Researcher: The target is an Immunity protein 63 domain-containing protein: MKITRNQEVQFDEFSRACDLVEAYFDETIDDVALHAPVSRRQLIAVLARAQLSGRQFAIDGLTEQGEVVYQSSDETLFWLDGGFWTDMRGTHHLEPDEGRAAREVHRRLIEALDGDVPYYNRERDPFVLIERFALYE

The starting minibinder is: MSRRERMEELLKTLLDLLLFVKQGGNAEEASKERFRPITREEAEELVEFARREHPHLAREVEEARELFEELVREWGLEQ

The predicted pose of the binder on its target:
């Protein structure tokens, strides 16, 4: 997985991504944080970082590293060929529990939105890319 | 915008900045556009507001206070 793209993210982009993921993932953030040793704000920040990294990947060919499972005007769901969340942890200095919690938020959302997904194993990484760019402004 | 609303927005921005920096973000370049120079008194008021209105964030506010003091020095705030 080529997640180590070294493009510097501006704070304004990060802050807007935090607002976006909080609104999009909504109660799933609270549900996952309840059972993980991470704060709500920590989880939001990791989710925001994942969106910024994934958006850059989508521009550069994220679909070459996995399978698009579902696509709408609101989001694109991926099962990636492993390593995405591990690369996120290394690149952004995340604690293992932060990475696991963010991954779980994505996994839960894919299961909630996709009633017809082919069975997949735990070796693939779930990823939801939020497509609504207007909310960034 | 009311004074309370401004303090809430400043608090949220500060906490987001703390987490941005913890994840390897460049605080100096990112923060220059978000935090105009403020006095030490204004900074202390923000921390007090946060402790009073959002006590459940006490740990985050304490961590943010340390980062905020560093940023205040970088932004040229005087005692």
């Amino acid at each position: 997985m080529k997640i180590t793209r070294n493009q510097e993210v501006q704070f304004d982009e990060f802050s807007r991504a935090c607002d976006l993921v909080e609104a999009y993932f909504d109660e799933t953030i609270d549900d996952v944080a309840l059972h993980a040793p991470v704060s709500r704000r920590q989880l939001i920040a990791v989710l925001a970082r994942a969106q910024l990294s994934g958006r850059q990947f989508a521009i550069d060919g994220l679909t070459e590293q996995g399978e698009v499972v579902y696509q709408s005007s609101d989001e694109t769901l991926f099962w990636l060929d492993g390593g995405f969340w591990t690369d996120m942890r290394g690149t952004h200095h995340l604690e293992p529990d932060e990475g696991r919690a963010a991954r779980e938020v994505h996994r839960r959302l894919i299961e909630a939105l996709d009633g017809d997904v082919p069975y997949y194993n735990r070796e693939r990484d779930p990823f939801v890319l939020i497509e609504r760019f207007a909310l960034y402004e | 915008m009311s004074r309370r609303e401004r303090m809430e927005e400043l608090l949220k921005t500060l906490l987001d900045l703390l987490l941005f920096v913890k994840q390897g973000g460049n605080a100096e370049e990112a923060s220059k556009e978000r935090f105009r120079p403020i006095t030490r008194e204004e900074a202390e008021e923000l921390v007090e507001f946060a402790r009073r209105e959002h006590p459940h964030l006490a740990r985050e506010v304490e961590e943010a206070r340390e980062l905020f003091e560093e940023l205040v020095r970088e932004w040229g705030l005087e005692q």

How does it sit?

Modeller: Its first helix lies against the target. Binder T13, D16, L17 and F20 gather around target F11, while binder L19 and Q23 reach target A45. Binder D16 forms a salt bridge with target R41, and R34, on the binder's second helix, forms another with target D12. All structures and binding changes here are computed, not measured.

Researcher: Does the binder mutation F20M improve binding?

Modeller: No, it is a large predicted regression. The phenylalanine rests against target V9, Q10, F11, F14 and R49, whereas the mutant cannot be placed reliably on the target. A flexible methionine probably cannot replace that broad, rigid ring.

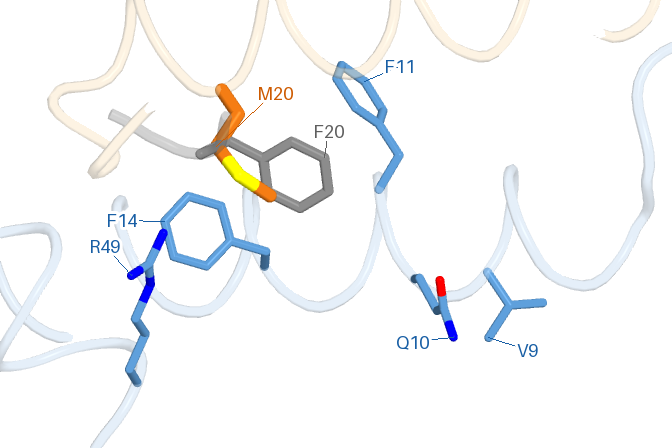
F20M near target V9, Q10, F11, F14 and R49, with the old side chain gray, the new one orange and target residues blue. Here and below, any dashes link polar atoms that lie close in one sampled model; the text goes by what most predictions agree on, which may be fewer bonds.

Researcher: With K12N, does the binder become less sticky?

Modeller: No, it is predicted to be stickier. The lysine pairs with target D19 but sits near the positive target R41. Asparagine gives up that salt bridge and hydrogen-bonds to R41, which binder L15 now touches too. Relief of charge repulsion may contribute in this setting. This mutant becomes the working design.

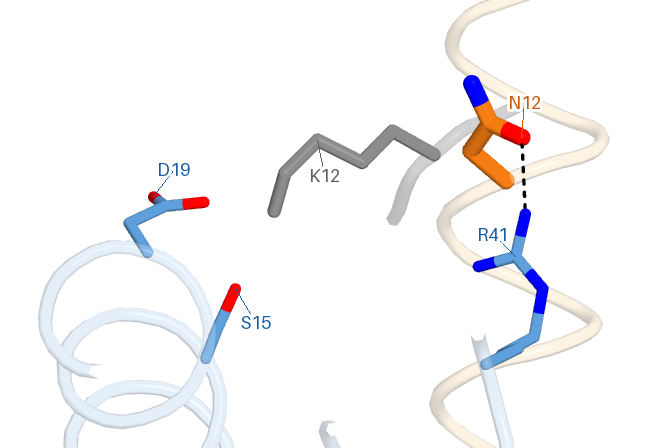
K12N with target S15, D19 and R41.

Researcher: Does L19F reduce binding?

Modeller: No, it increases predicted binding. Both side chains lie against target R41, Q42 and A45. Elsewhere, binder D16 gains contact with target C18 and binder Q23 with target F14, though binder N12 loses its hydrogen bond. The benefit may come from the helix settling differently. The working design now carries K12N and L19F.

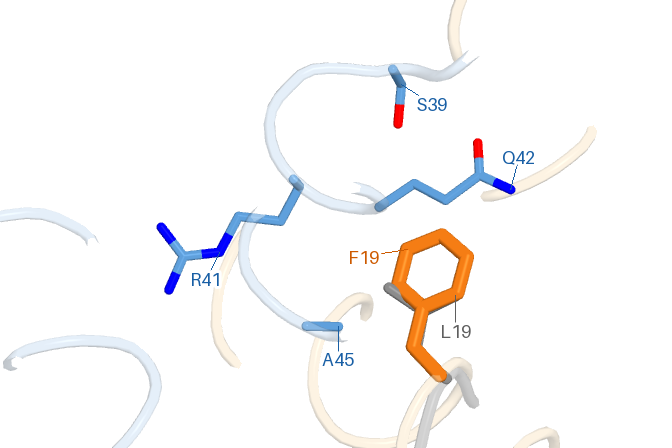
L19F with target S39, R41, Q42 and A45.

Researcher: Is D16N an improvement?

Modeller: No, it is a predicted regression. Asparagine keeps the packing against target F11 and C18, but the salt bridge to target R41 becomes a hydrogen bond. Binder N12 also loses R41, and binder R34 loses its hydrogen bond to target S15. The negative charge seems useful here.

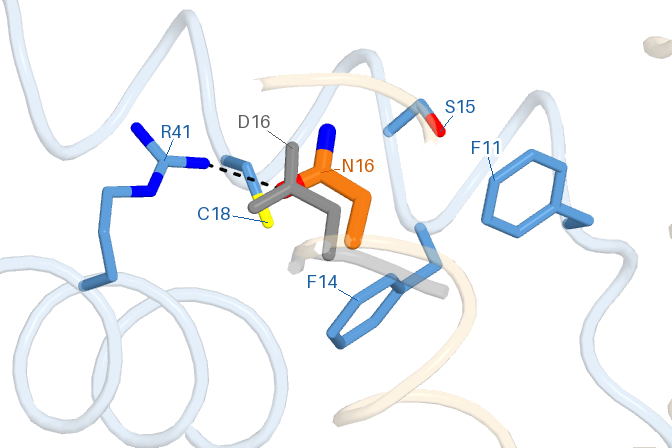
D16N with target F11, F14, S15, C18 and R41.

Researcher: Does E33R, in the second helix, make the binder less sticky?

Modeller: Yes, less sticky in the prediction. The glutamate has no lasting target contact, while arginine forms a salt bridge with target D12. That looks favorable, so the contacts do not explain the loss.

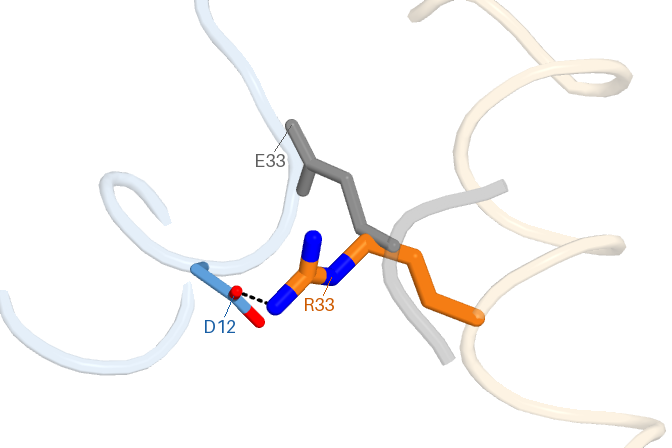
E33R with target D12, the old binder overlaid on the new pose.

Researcher: Does N12D reduce binding?

Modeller: Yes, predicted binding falls. Simple packing on target R41 gives way to a salt bridge and a backbone hydrogen bond, but binder D16 loses target C18 and binder R34 loses its bond to target S15. A second carboxylate may compete with D16 for the same arginine.

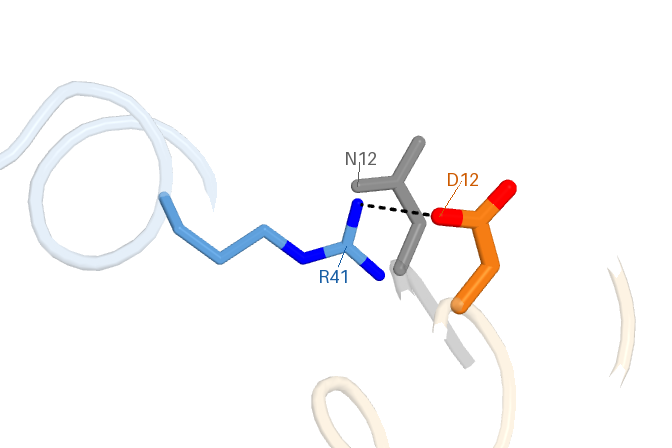
N12D with target R41.

Researcher: Do T13E and Q23M together improve binding?

Modeller: No, predicted binding is neither better nor worse. Binder position 13 only grazes target F11 either way. At binder position 23, methionine gives up glutamine's hydrogen bonds to target R49 and the A45 backbone, but packs more widely, adding target V46 and H92. These effects may cancel. Neither mutation is kept here.

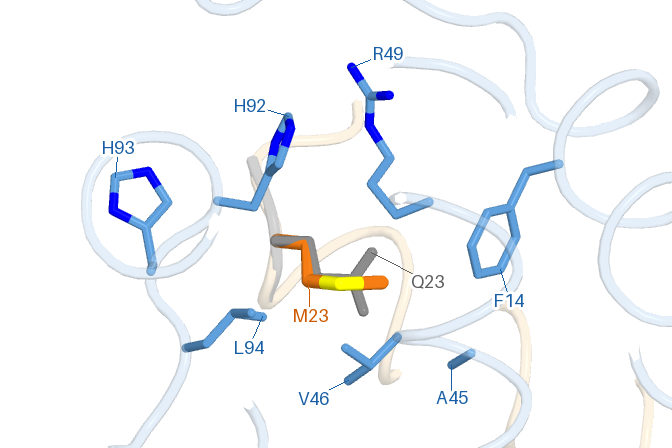
Q23M with target F14, A45, V46, R49, H92 and L94.

Researcher: With T13E alone, is the binder less sticky?

Modeller: No, it is modelled as about equally sticky. Glutamate, like threonine, just brushes target F11. This suggests that Q23M is also roughly neutral in the preceding pair.

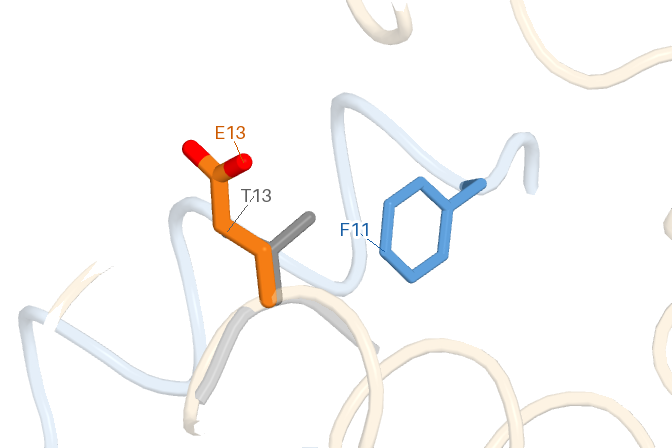
T13E with target F11.

Researcher: Does N12H with E33R reduce binding?

Modeller: Yes, the pair reduces computed binding. Histidine rests on target R41 as asparagine does, the new arginine hardly reaches target D12, and binder Q23 loses its hydrogen bond to the target A45 backbone. E33R is unfavorable alone, so histidine's share is unclear.

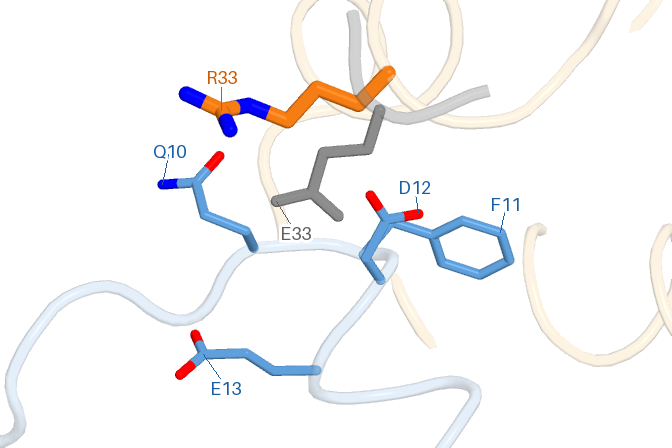
E33R with target Q10, F11, D12 and E13.

Researcher: Is N12K with D16N an improvement?

Modeller: No, predicted binding is about level. Lysine restores the salt bridge to target D19, while binder position 16 loses its bridge to target R41. Since D16N alone is harmful, lysine appears to compensate, so the preference at position 12 probably depends on its neighbor along the helix. The working design keeps N12 and D16.

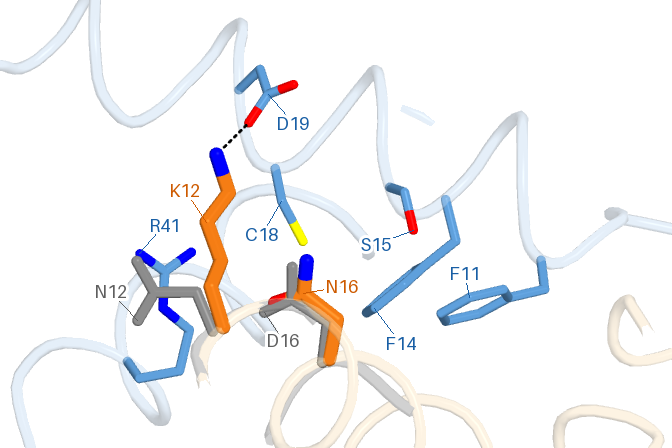
D16N and N12K with target F11, F14, S15, C18, D19 and R41.

Researcher: Does F19N leave the binder less sticky?

Modeller: No, it is expected to be about as sticky. Asparagine retains contact with target A45 but loses R41 and Q42. The contacts do not explain this tolerance, which cautions against crediting the L19F gain simply to a larger hydrophobic surface. Binder F19 stays.

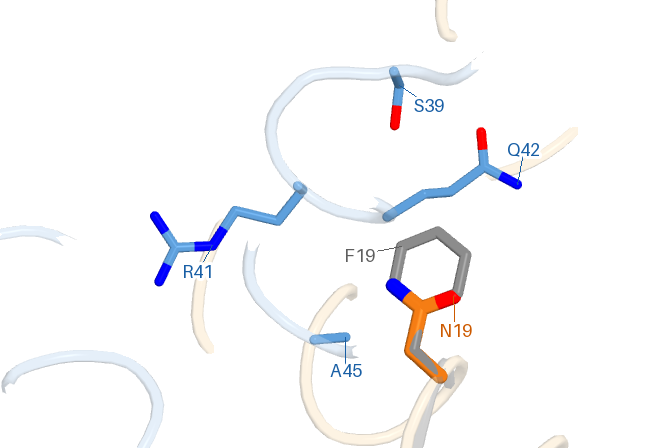
F19N with target S39, R41, Q42 and A45.

Researcher: Does L17I reduce binding?

Modeller: Yes, it lowers predicted binding. Both isomers touch target F11, and binder E29 gains a hydrogen bond to that residue's backbone. However, binder D16 loses target C18 and binder Q23 loses target F14. Isoleucine branches closer to the backbone, which may shift the helix.

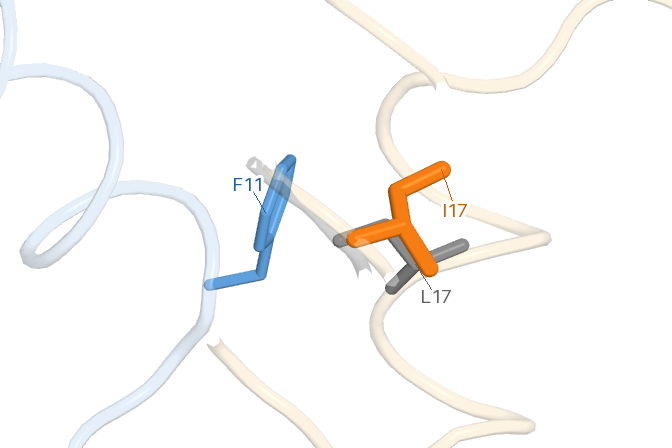
L17I with target F11.

Researcher: Does L14F with Q23M improve binding?

Modeller: Yes, it is a predicted improvement. Methionine again trades hydrogen bonds for packing across target F14, A45, V46, R49, H92 and L94. The binder's own position 14 makes no lasting target contact before or after. Its new ring might support the helix from within, but without L14F alone the credit belongs to the pair. Both join the working design.

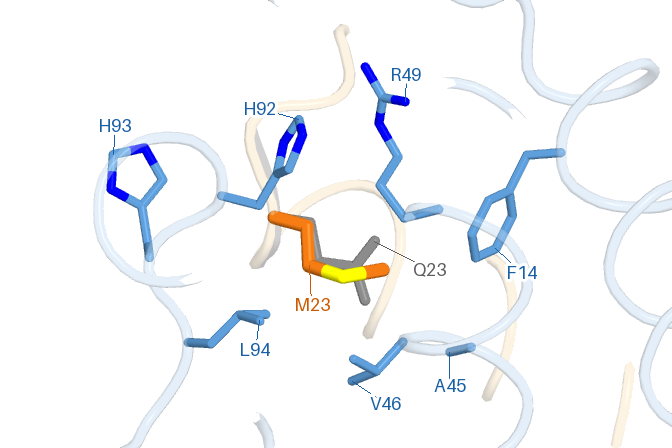
Q23M with target F14, A45, V46, R49, H92 and L94.

Researcher: In this background, does D16N make the binder less sticky?

Modeller: Yes, far less sticky by prediction. Asparagine adds packing on target F14 and C18, yet the salt bridge to target R41 again becomes a hydrogen bond. Binder N12 and R34 also lose their respective contacts with target R41 and S15. Extra packing apparently cannot replace the charge.

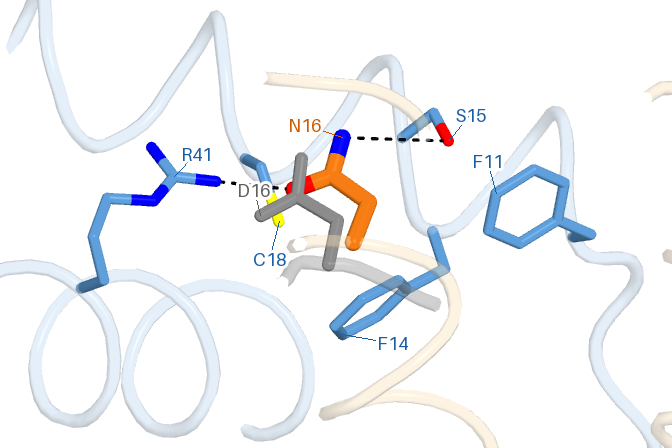
D16N with target F11, F14, S15, C18 and R41.

Researcher: Does L17M reduce binding?

Modeller: No, predicted binding holds. Methionine meets target F11 as leucine does. Neither branches at the beta carbon, which may be why both suit this site better than isoleucine. Leucine stays.

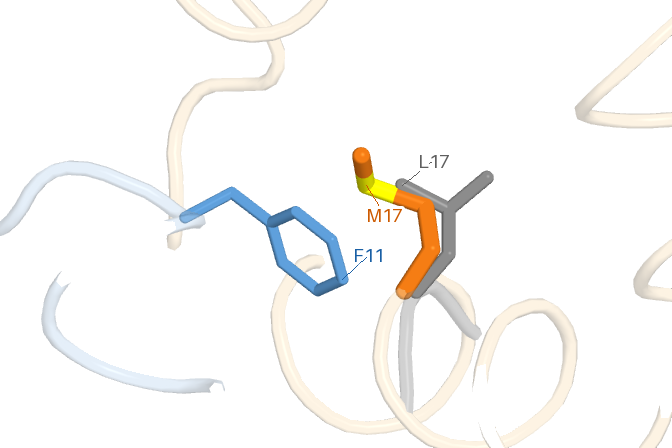
L17M with target F11.

Researcher: Is A30P with R34F an improvement?

Modeller: No, it is a computed regression. Proline in the binder's loop reaches target F11, where alanine has no stable contact in the working design, and binder S31 gains hydrogen bonds to target D12. Phenylalanine lies against target D12, S15 and R16, but forfeits arginine's salt bridge to D12 and hydrogen bond to S15. A ring may suit this polar patch poorly, although the proline could also be responsible.

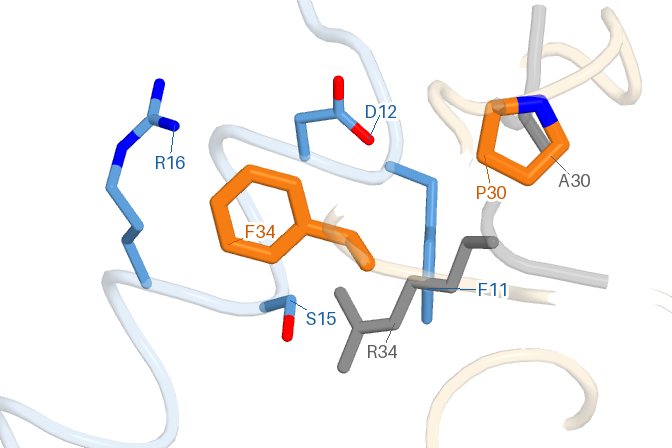
R34F and A30P with target F11, D12, S15 and R16, the old binder overlaid on the new pose.

Researcher: Which design is best overall?

Modeller: The one carrying K12N, L14F, L19F and Q23M: MSRRERMEELLNTFLDLLFFVKMGGNAEEASKERFRPITREEAEELVEFARREHPHLAREVEEARELFEELVREWGLEQ

It is predicted to bind far better than the start, with a confidently modelled interface.

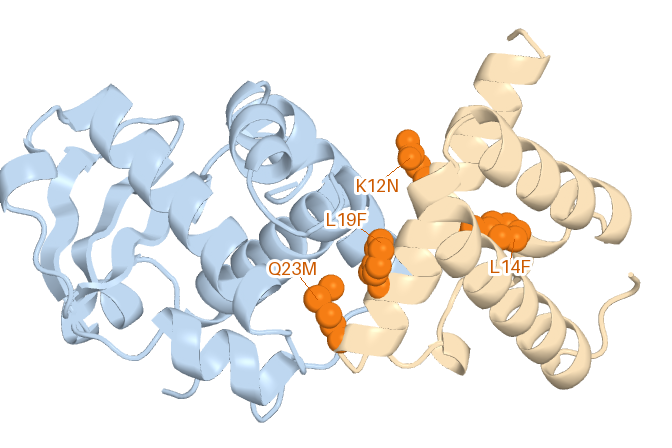
The final complex, with the target pale blue, the binder pale orange and side chains that differ from the start as orange spheres.

Researcher: What does this target want from a binder?

Modeller: The predictions favor a helix that covers target F11, with an aromatic ring at binder position 20 and leucine or methionine at 17. They also favor aspartate at 16 facing target R41, neutral asparagine at 12 alongside that aspartate, and probably arginine at 34 facing target D12 and S15. In the binder, methionine at 23 is favored together with phenylalanine at 14. Phenylalanine or asparagine serves at 19, and 13 tolerates glutamate.

They disfavor methionine at 20, isoleucine at 17, aspartate at 12, arginine at 33, the A30P and R34F pair, and removing the charge at 16 without compensation. An added salt bridge or wider packing does not by itself ensure better predicted binding.